The site on this target, a DUF4352 domain-containing protein from Streptomyces, poses a mixed chemical problem. Greasy side chains lie close to charged and polar ones, so a binder must cover the first without stranding the second. The 83-residue minibinder meets it mostly with β-strands. All structures and outcomes described here come from a prediction model, not from an experiment, so whether any design really binds is unknown.

Target sequence: MPVVTSTSDLLDIPGGSADVTLVSVKTARTVSDPDTDSTATAEPGKQFVCLEFKIKNTGSTKLDTYPFSQADWIGADGEVQSAGSPLTIECEDLGQQGDLFTNLPNPGPGQFVRGTTLLLVPNTQSGRIEFSDREGVPLLYVETHPLQ

Starting binder: RNYVVIELKEIPEKSKKTYELKLPGRVLKAVVAKAKGKPSALVIDEKGKEVENFKAFIADGGKQLVVQAKNTDLSDATVEVLN

The predicted pose of the binder on its target:
Amino acid sequence: MPVVTSTSDLLDIPGGSADVTLVSVKTARTVSDPDTDSTATAEPGKQFVCLEFKIKNTGSTKLDTYPFSQADWIGADGEVQSAGSPLTIECEDLGQQGDLFTNLPNPGPGQFVRGTTLLLVPNTQSGRIEFSDREGVPLLYVETHPLQ
Amino acid sequence: RNYVVIELKEIPEKSKKTYELKLPGRVLKAVVAKAKGKPSALVIDEKGKEVENFKAFIADGGKQLVVQAKNTDLSDATVEVLN
Repeated sequence: MPVVTSTSDLLDIPGGSADVTLVSVKTARTVSDPDTDSTATAEPGKQFVCLEFKIKNTGSTKLDTYPFSQADWIGADGEVQSAGSPLTIECEDLGQQGDLFTNLPNPGPGQFVRGTTLLLVPNTQSGRIEFSDREGVPLLYVETHPLQ
Repeated sequence: RNYVVIELKEIPEKSKKTYELKLPGRVLKAVVAKAKGKPSALVIDEKGKEVENFKAFIADGGKQLVVQAKNTDLSDATVEVLN
């Protein structure tokens, strides 16, 4: 999916272009950390969502991947909220390969990164995750559904 | 712990605010900018260059700035608002 991002004049970050592939989606109410034999459970009405992307830089400058590290959620009834950013679990704990985008370098021209974004979103209705650039322009959507 | 949480002050539209992060042996800056009501963040060194192994993101509905660095202990980081 081709994506074009706006220039951020405030932060001196040029806009870019990318080819984005959604590689996998994993969801769970509860995640176990195999290294500590401990568990984390999403608060009532929420679910953990891990999105694995391949982001190929199709532009001419280093690509800022910040827009893929956080998102909003839009419910089927029109409710809007920021997606949560859990700090104590990782997408590897849900079985995905790849590090969080916050831990990966920005790719140069023709390079790509394969990484994950971990979100906490409502489990009470269907909706969609909205990724936007630093100027608030929507880039892509990923559908969400309640877990049983 | 590899992150620090900073409570954000209100940032006017089309403006930015800079937070100084003091670590043992180095000083970094986290810059938060707001455009079209959406805050976003960046970590730079004292020369204004992005520090890629330090990432910043907005949490808690826009009320918090989180600065995180893999394999870096941020428990003793101190924070000062510069602007």

On the target, L10, L11 and I13 form one greasy patch, and L87 and F101 offer further nonpolar surface. Around them sit the charged residues K62, D72, D99, R134 and E135, and polar ones such as S69, Q70, S85, T102 and N106.

In the starting model, binder V31, A33 and L42 cover the leucine patch, while Y3, F57 and V66 rest against L87. At the edges, binder S40 hydrogen-bonds to target R134, E52 pairs with K62, and K70 pairs with D99. Each variant below is compared with the current lead, which at first is this starting design.

### Variant 1: K16Q/K38E/E50D

This variant changes three binder residues, K16 and K38 on neighboring strands and E50 in a loop, and it ranks worse. In the current lead, the K16 side chain hydrogen-bonds to the backbone of target L10, K38 lies against S132 and G136, and E50 only grazes N106. The model finds no dependable placement for the variant, so its new contacts can't be read. Two of the changes remove a positive charge, which may contribute, but the three can't be separated. The lead stays as it was.

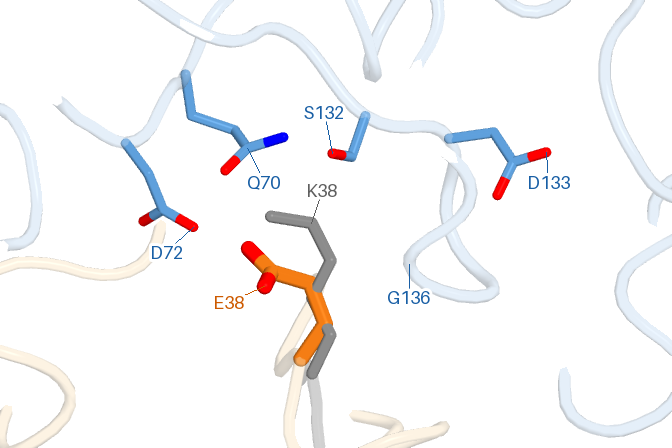
Close-up of K38E, with the old side chain in gray, the new one in orange, and target residues Q70, D72, S132, D133 and G136 in blue. Throughout, dashed lines are the polar contacts of just the one model drawn; only those that persist from model to model count as bonds in the text.

### Variant 2: K55T

K55, on the binder's fifth strand, becomes threonine, and the change is predicted to be harmless. Lysine rests against target T102, and the shorter threonine still does. Nearby, binder K70 loses its contact with N103. Threonine is small but polar, which probably lets it sit acceptably beside another threonine. With no gain in rank, K55 stays.

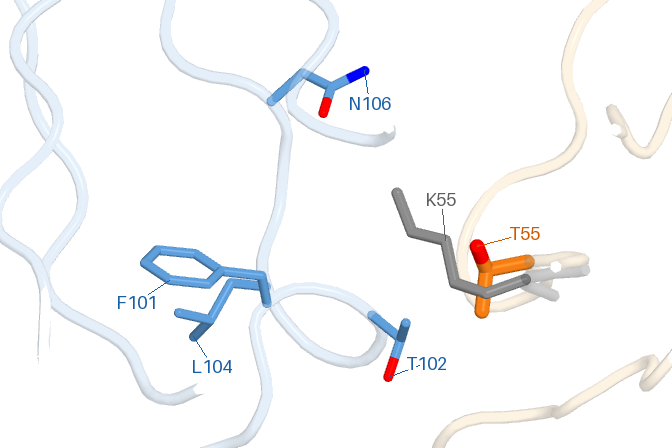
Close-up of K55T beside target residues F101, T102, L104 and N106.

### Variant 3: F57K

Two positions along the same strand, F57 becomes lysine, and the variant ranks better. The phenylalanine lies against target S85 and L87; the lysine turns to F101 instead. A greasy ring gives way to a long, flexible chain with a positive charge at its tip. A likely reason for the gain is that such a chain can cover an aromatic ring and still suit polar surroundings. The current lead now carries K57.

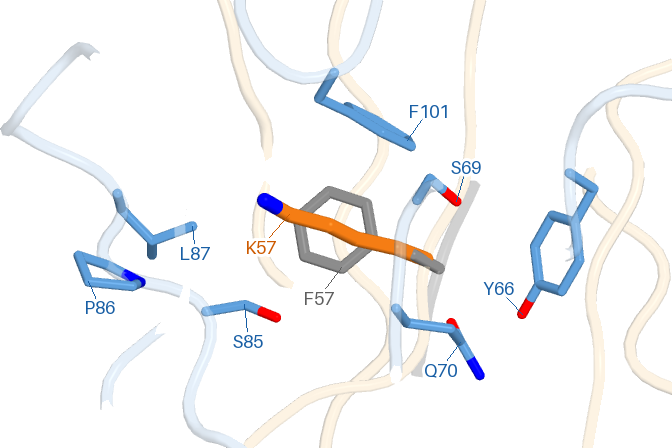
Close-up of F57K among target residues Y66, S69, Q70, S85, P86, L87 and F101.

### Variant 4: E52A

In a binder loop, E52 is cut back to alanine, a change predicted to be harmless. That is surprising on the contacts alone, because E52 forms a salt bridge with target K62 and a hydrogen bond to the backbone of N106, while A52 keeps no steady contact. Perhaps the charged pair gains little over leaving both partners in water. E52 remains in the lead.

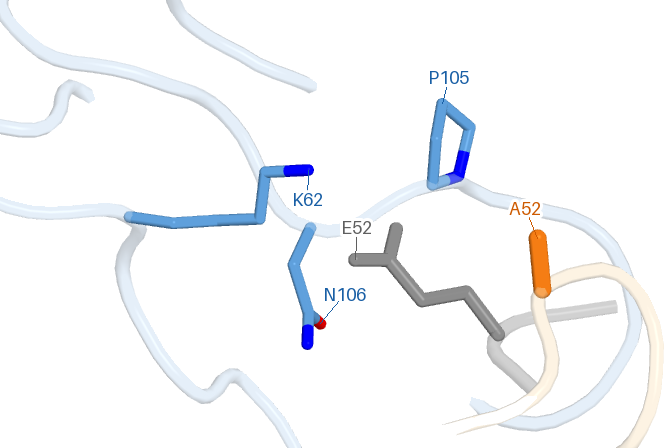
Close-up of E52A near target residues K62, P105 and N106.

### Variant 5: K55L

Position 55 is tried again, this time as leucine, and the variant ranks worse. Beside K57, K55 now lies against both F101 and T102 of the target. L55 makes only light contact with S69 and T102. Binder K57 gains a hydrogen bond to the backbone of S69, but E52 loses its salt bridge with K62. Leucine can't offer the polarity of lysine or threonine, which may be why it suits this partly polar spot less well. K55 is kept.

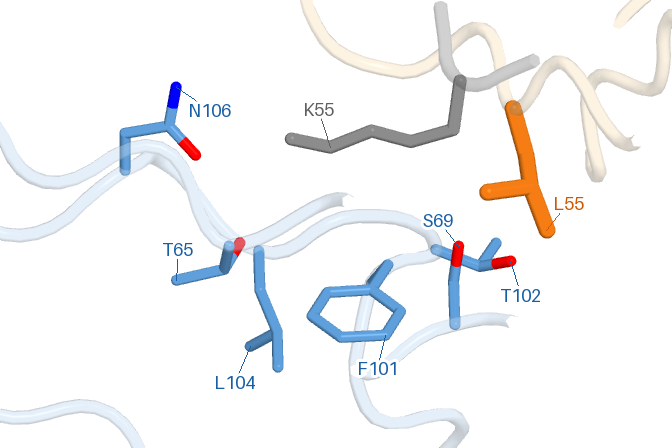
Close-up of K55L with target residues T65, S69, F101, T102, L104 and N106.

### Variant 6: K14W

K14, on the second strand, becomes tryptophan, and the rank hardly moves. Lysine only brushes target L10, whereas the tryptophan lies against E135. The variant therefore gains contact area but gives up a positive charge near an acidic residue, and the two effects may roughly cancel. The lead is unchanged.

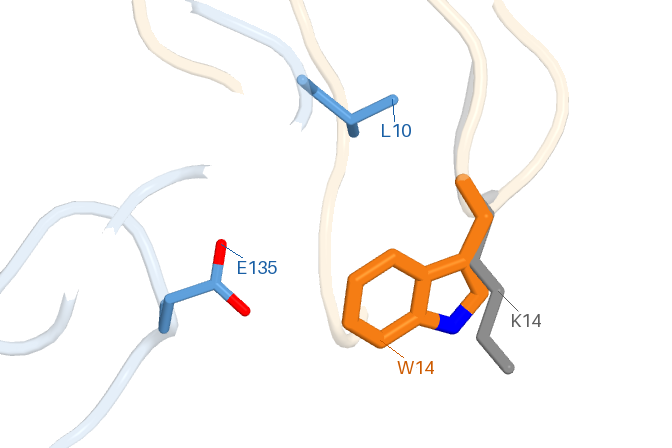
Close-up of K14W with target residues L10 and E135.

### Variant 7: A33E

A33 sits on the third strand, over the target's leucine patch. Changing it to glutamate is predicted to be very harmful. Both side chains touch L10 and L11, so contact itself isn't lost. The difference is a negative charge placed on greasy surface and close to target E135, which is also negative. Repulsion, together with the cost of burying a charge, is the likely cause. A33 stays.

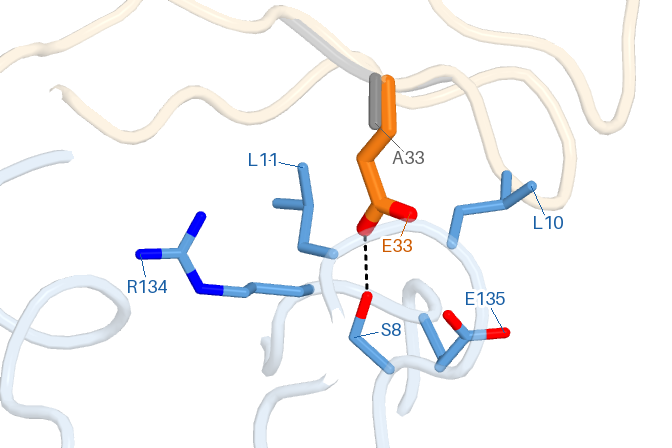
Close-up of A33E with target residues S8, L10, L11, R134 and E135.

### Variant 8: E52M

The loop residue E52 is now changed to methionine, and again the change is predicted to be harmless. The salt bridge with target K62 and the hydrogen bond to the N106 backbone disappear, leaving only a light touch on K62. Like E52A, this variant suggests that the model puts little weight on the charge at position 52. The lead still carries E52.

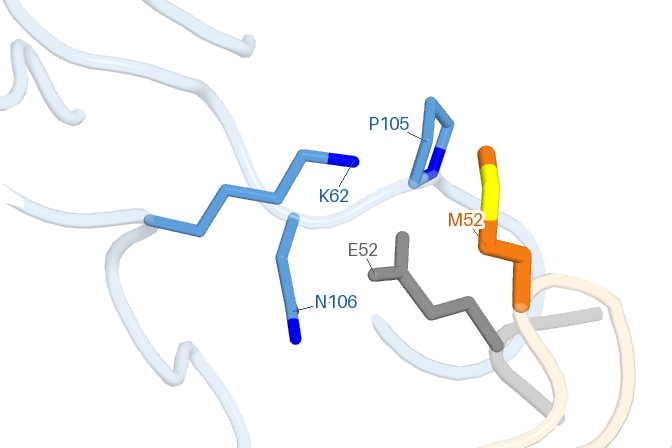
Close-up of E52M near target residues K62, P105 and N106.

### Variant 9: V31A

V31, which covers target L11 from the third strand, is trimmed to alanine, and the variant ranks level with the current lead. A31 keeps only a faint contact with L11. Elsewhere, binder Q68 comes to rest against T102. Alanine is still nonpolar, so the leucine patch stays in compatible company, which may explain the small effect. V31 is retained.

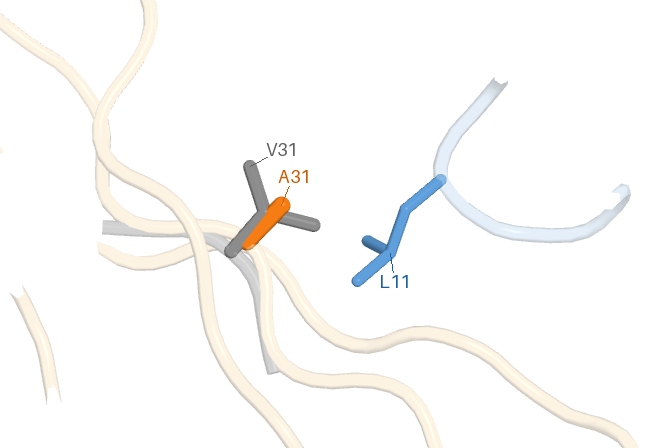
Close-up of V31A with target residue L11.

### Variant 10: K57A

This variant shortens K57 to alanine, and it ranks worse. The lysine's contact with target F101 goes, and A57 makes only slight contacts with Y66, Q70 and S85. Alanine has neither the length to cover the ring nor any charge, so the loss probably reflects one or both. K57 stays in the lead.

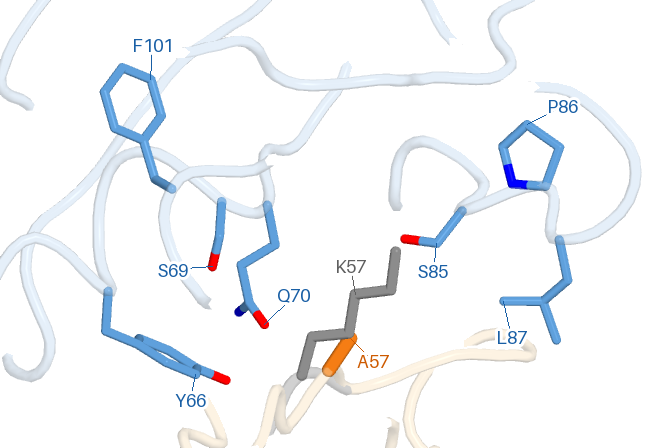
Close-up of K57A among target residues Y66, S69, Q70, S85, P86, L87 and F101.

### Variant 11: A41W

A41, on the fourth strand, becomes tryptophan, the largest side chain available, and the variant ranks worse. The backbone of residue 41 keeps its hydrogen bond to target R134, and the new ring covers Y66. Other contacts appear too: K55 reaches L100, while K57 meets L87 and hydrogen-bonds to the backbone of S85. Against this, binder S40 loses its hydrogen bond to R134. The bulky ring may be crowding its neighbors out of a better arrangement. A41 remains.

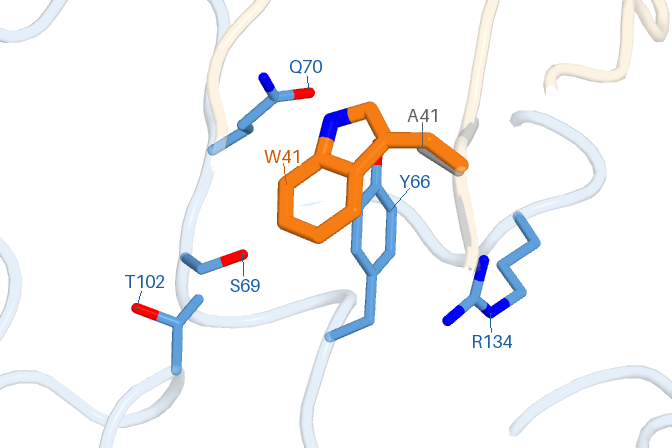
Close-up of A41W with target residues Y66, S69, Q70, T102 and R134.

### Variant 12: Q68R

On the sixth strand, Q68 becomes arginine, and this variant ranks better. Glutamine only skims target F101. The arginine lies against L87, F101 and T102 and hydrogen-bonds to the backbone of L87. Its greater length plausibly lets one side chain serve both greasy and polar partners. The current lead now carries K57 and R68.

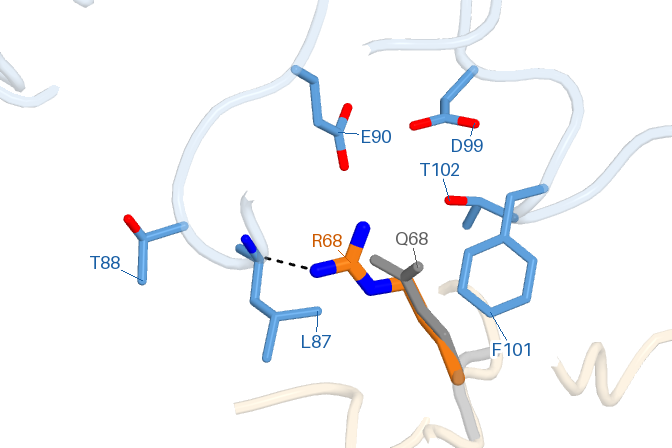
Close-up of Q68R with target residues L87, T88, E90, D99, F101 and T102.

### Variant 13: E50L/A59Y/R68H

Three changes arrive together, in a loop, on the fifth strand and on the sixth, and the variant ranks better. E50 gives up a hydrogen bond to target N106, and L50 lightly meets I13. A59 hardly reaches S85, whereas Y59 spreads over S85, P86 and L87. H68 keeps contact with T102 but loses the arginine's other contacts. The backbone of P39 gains a hydrogen bond to Q70, and K70 loses its contact with N103. The broad aromatic contact from Y59 is a plausible source of the gain, though this variant alone can't show it. The lead now has L50, K57, Y59 and H68.

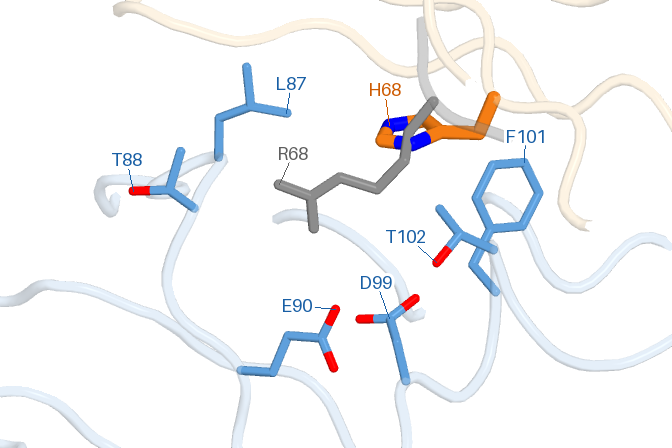
Close-up of R68H with target residues L87, T88, E90, D99, F101 and T102.

### Variant 14: K57E

Here K57 becomes glutamate, reversing its charge, and the change is predicted to be very harmful. In the current lead, K57 hydrogen-bonds to S85 and to the backbone of S69, and lies against S69 and F101. E57 rests on T102 instead. There are new contacts, including a hydrogen bond from Y59 to S85 and a salt bridge from K70 to D99, but P39 loses its bond to Q70 and K55 its contact with F101. The result suggests that this spot suits a positive charge and not a negative one. K57 stays.

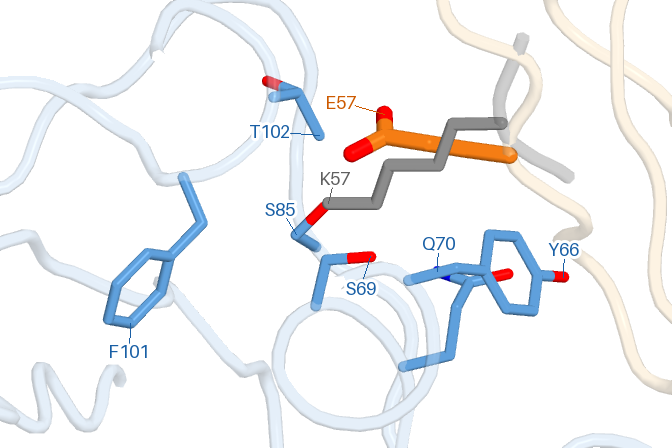
Close-up of K57E with target residues Y66, S69, Q70, S85, F101 and T102.

### Variant 15: K70I

K70, in a loop at the edge of the interface, becomes isoleucine, and the variant ranks far worse. Oddly, I70 makes fuller contact with target N103 than the lysine does. Binder K38 loses its contact with S132, and E52 no longer rests against N106. A greasy side chain facing a polar asparagine is a poor match, but these contacts don't fully explain so large a drop. K70 is kept.

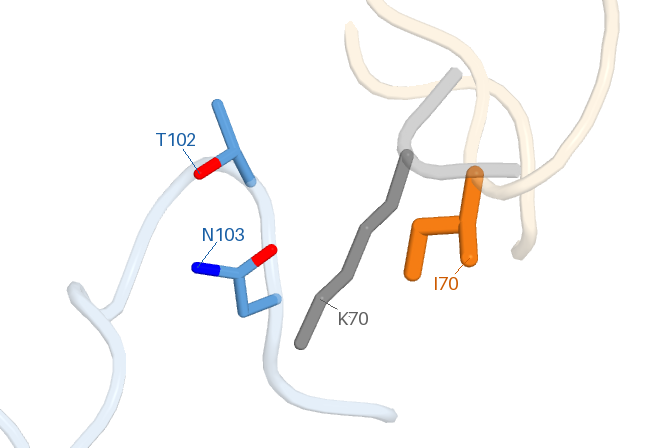
Close-up of K70I with target residues T102 and N103.

### Variant 16: Y59A

This variant returns Y59 alone to alanine, and it ranks worse. The contacts with target S85, P86 and L87 vanish, and K57 also loses F101. Several smaller contacts appear, among them backbone hydrogen bonds from A41 to Y66 and from I58 to Q70, without making up the difference. Because only this residue changes, the tyrosine itself appears to help the current lead, probably through its large aromatic surface. Y59 stays.

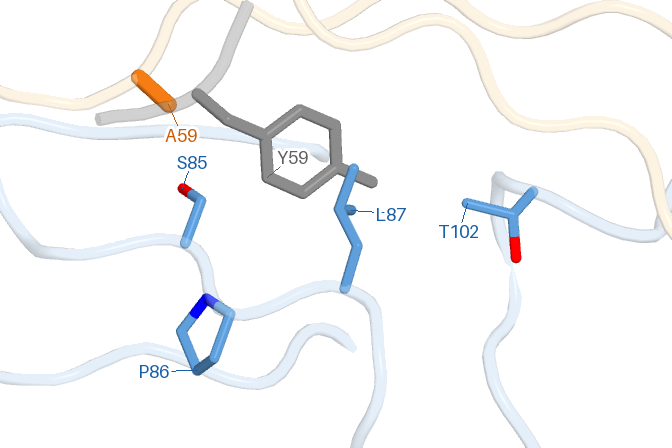
Close-up of Y59A with target residues S85, P86, L87 and T102.

### Variant 17: A35S

A35, on the third strand, becomes serine, a change predicted to be harmless. The alanine already lies against target E135; the serine does too, and adds a hydrogen bond to it. Meanwhile, K38 loses its contact with S132. The added bond may simply replace one that E135 could make with water. A35 is retained.

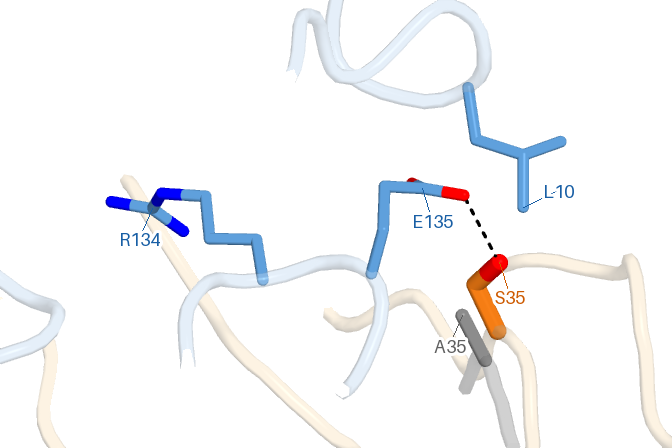
Close-up of A35S with target residues L10, R134 and E135.

### Variant 18: K16I/K55N/K57Q

Three lysines are replaced at once, and the variant ranks far worse. I16 lies against target L10 but loses the hydrogen bond to its backbone. N55 keeps to T102, giving up F101 and a hydrogen bond to the L104 backbone. Q57 also moves to T102, losing its bonds to S69 and S85. A new salt bridge from K70 to D99 doesn't compensate. Losing three positive charges is a reasonable explanation, but the share of each change is unknown. The lead keeps all three lysines.

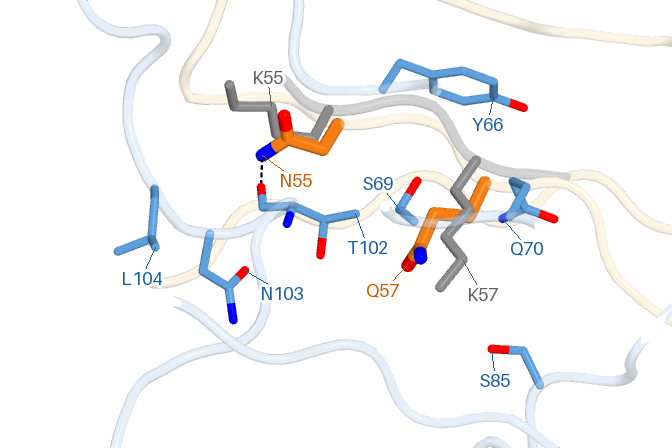
Close-up of K55N and K57Q with target residues Y66, S69, Q70, S85, T102, N103 and L104.

### Variant 19: K16E/E52D/A56D

The second strand, a loop and the fifth strand each change here, and the combination is predicted to be very harmful. In the lead, K16 hydrogen-bonds to the L10 backbone, E52 engages K62 and N106, and A56 lightly touches Y66 and F101. No trustworthy placement emerges for the variant, so its contacts stay unknown. Two of the changes add negative charge, a possible cause, though the three can't be told apart. The lead is unchanged.

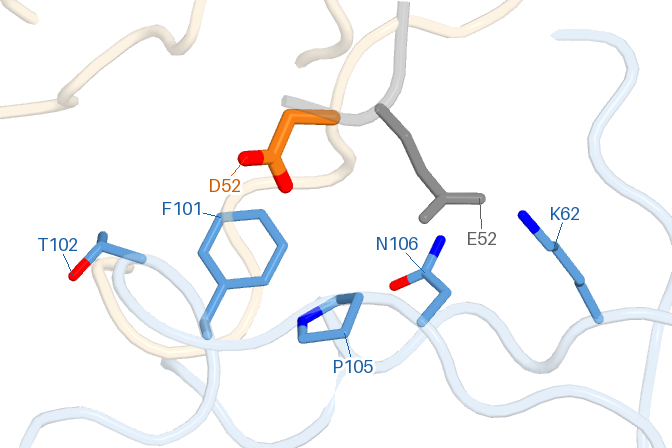
Close-up of E52D, with the variant laid onto the earlier design's pose, near target residues K62, F101, T102, P105 and N106.

### The final design

The best design is therefore the lead set by E50L/A59Y/R68H, which also carries F57K. It ranks far better than the starting design, and its interface is modelled with confidence.

Final binder: RNYVVIELKEIPEKSKKTYELKLPGRVLKAVVAKAKGKPSALVIDEKGKLVENFKAKIYDGGKQLVVHAKNTDLSDATVEVLN

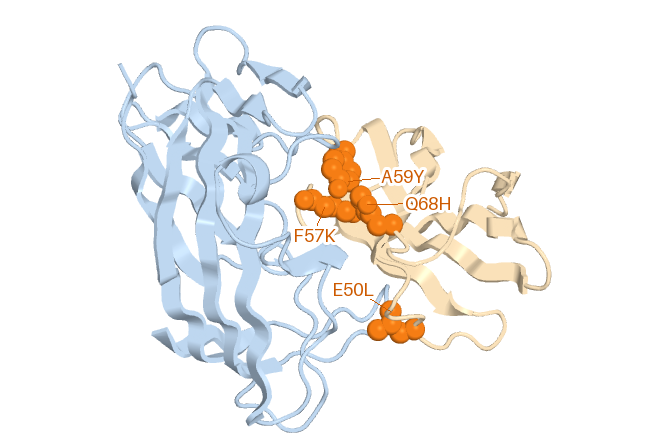
The whole final complex, with the target in pale blue, the binder in pale orange, and the side chains that differ from the start as orange spheres.

### What this target wants from a binder

Over target L10, L11 and I13, the predictions favor small or medium nonpolar side chains at binder positions 31, 33 and 42. Position 31 tolerates trimming to alanine, but a negative charge at 33, near E135, is strongly disfavored.

Position 57 is the clearest lesson. Lysine outranks phenylalanine, alanine and glutamate there, which points to a long, positively charged side chain beside F101, S69 and S85. At 55, lysine or threonine serves better than leucine. At 59, a broad aromatic such as tyrosine is favored over S85, P86 and L87.

Position 68 gains from arginine over glutamine; histidine appears in the final design, but its own effect was never isolated, nor was that of L50. Keeping K70 is favored over isoleucine. K16 is worth keeping for its bond to the L10 backbone, with some doubt, since it changed only in combinations. Positions 14, 35 and 52 look tolerant of the single changes tried.

Above all, the predictions advise against adding negative charge near E135 or at position 57, and against forcing a bulky ring into position 41. More contact alone isn't enough: the chemistry has to match what it touches.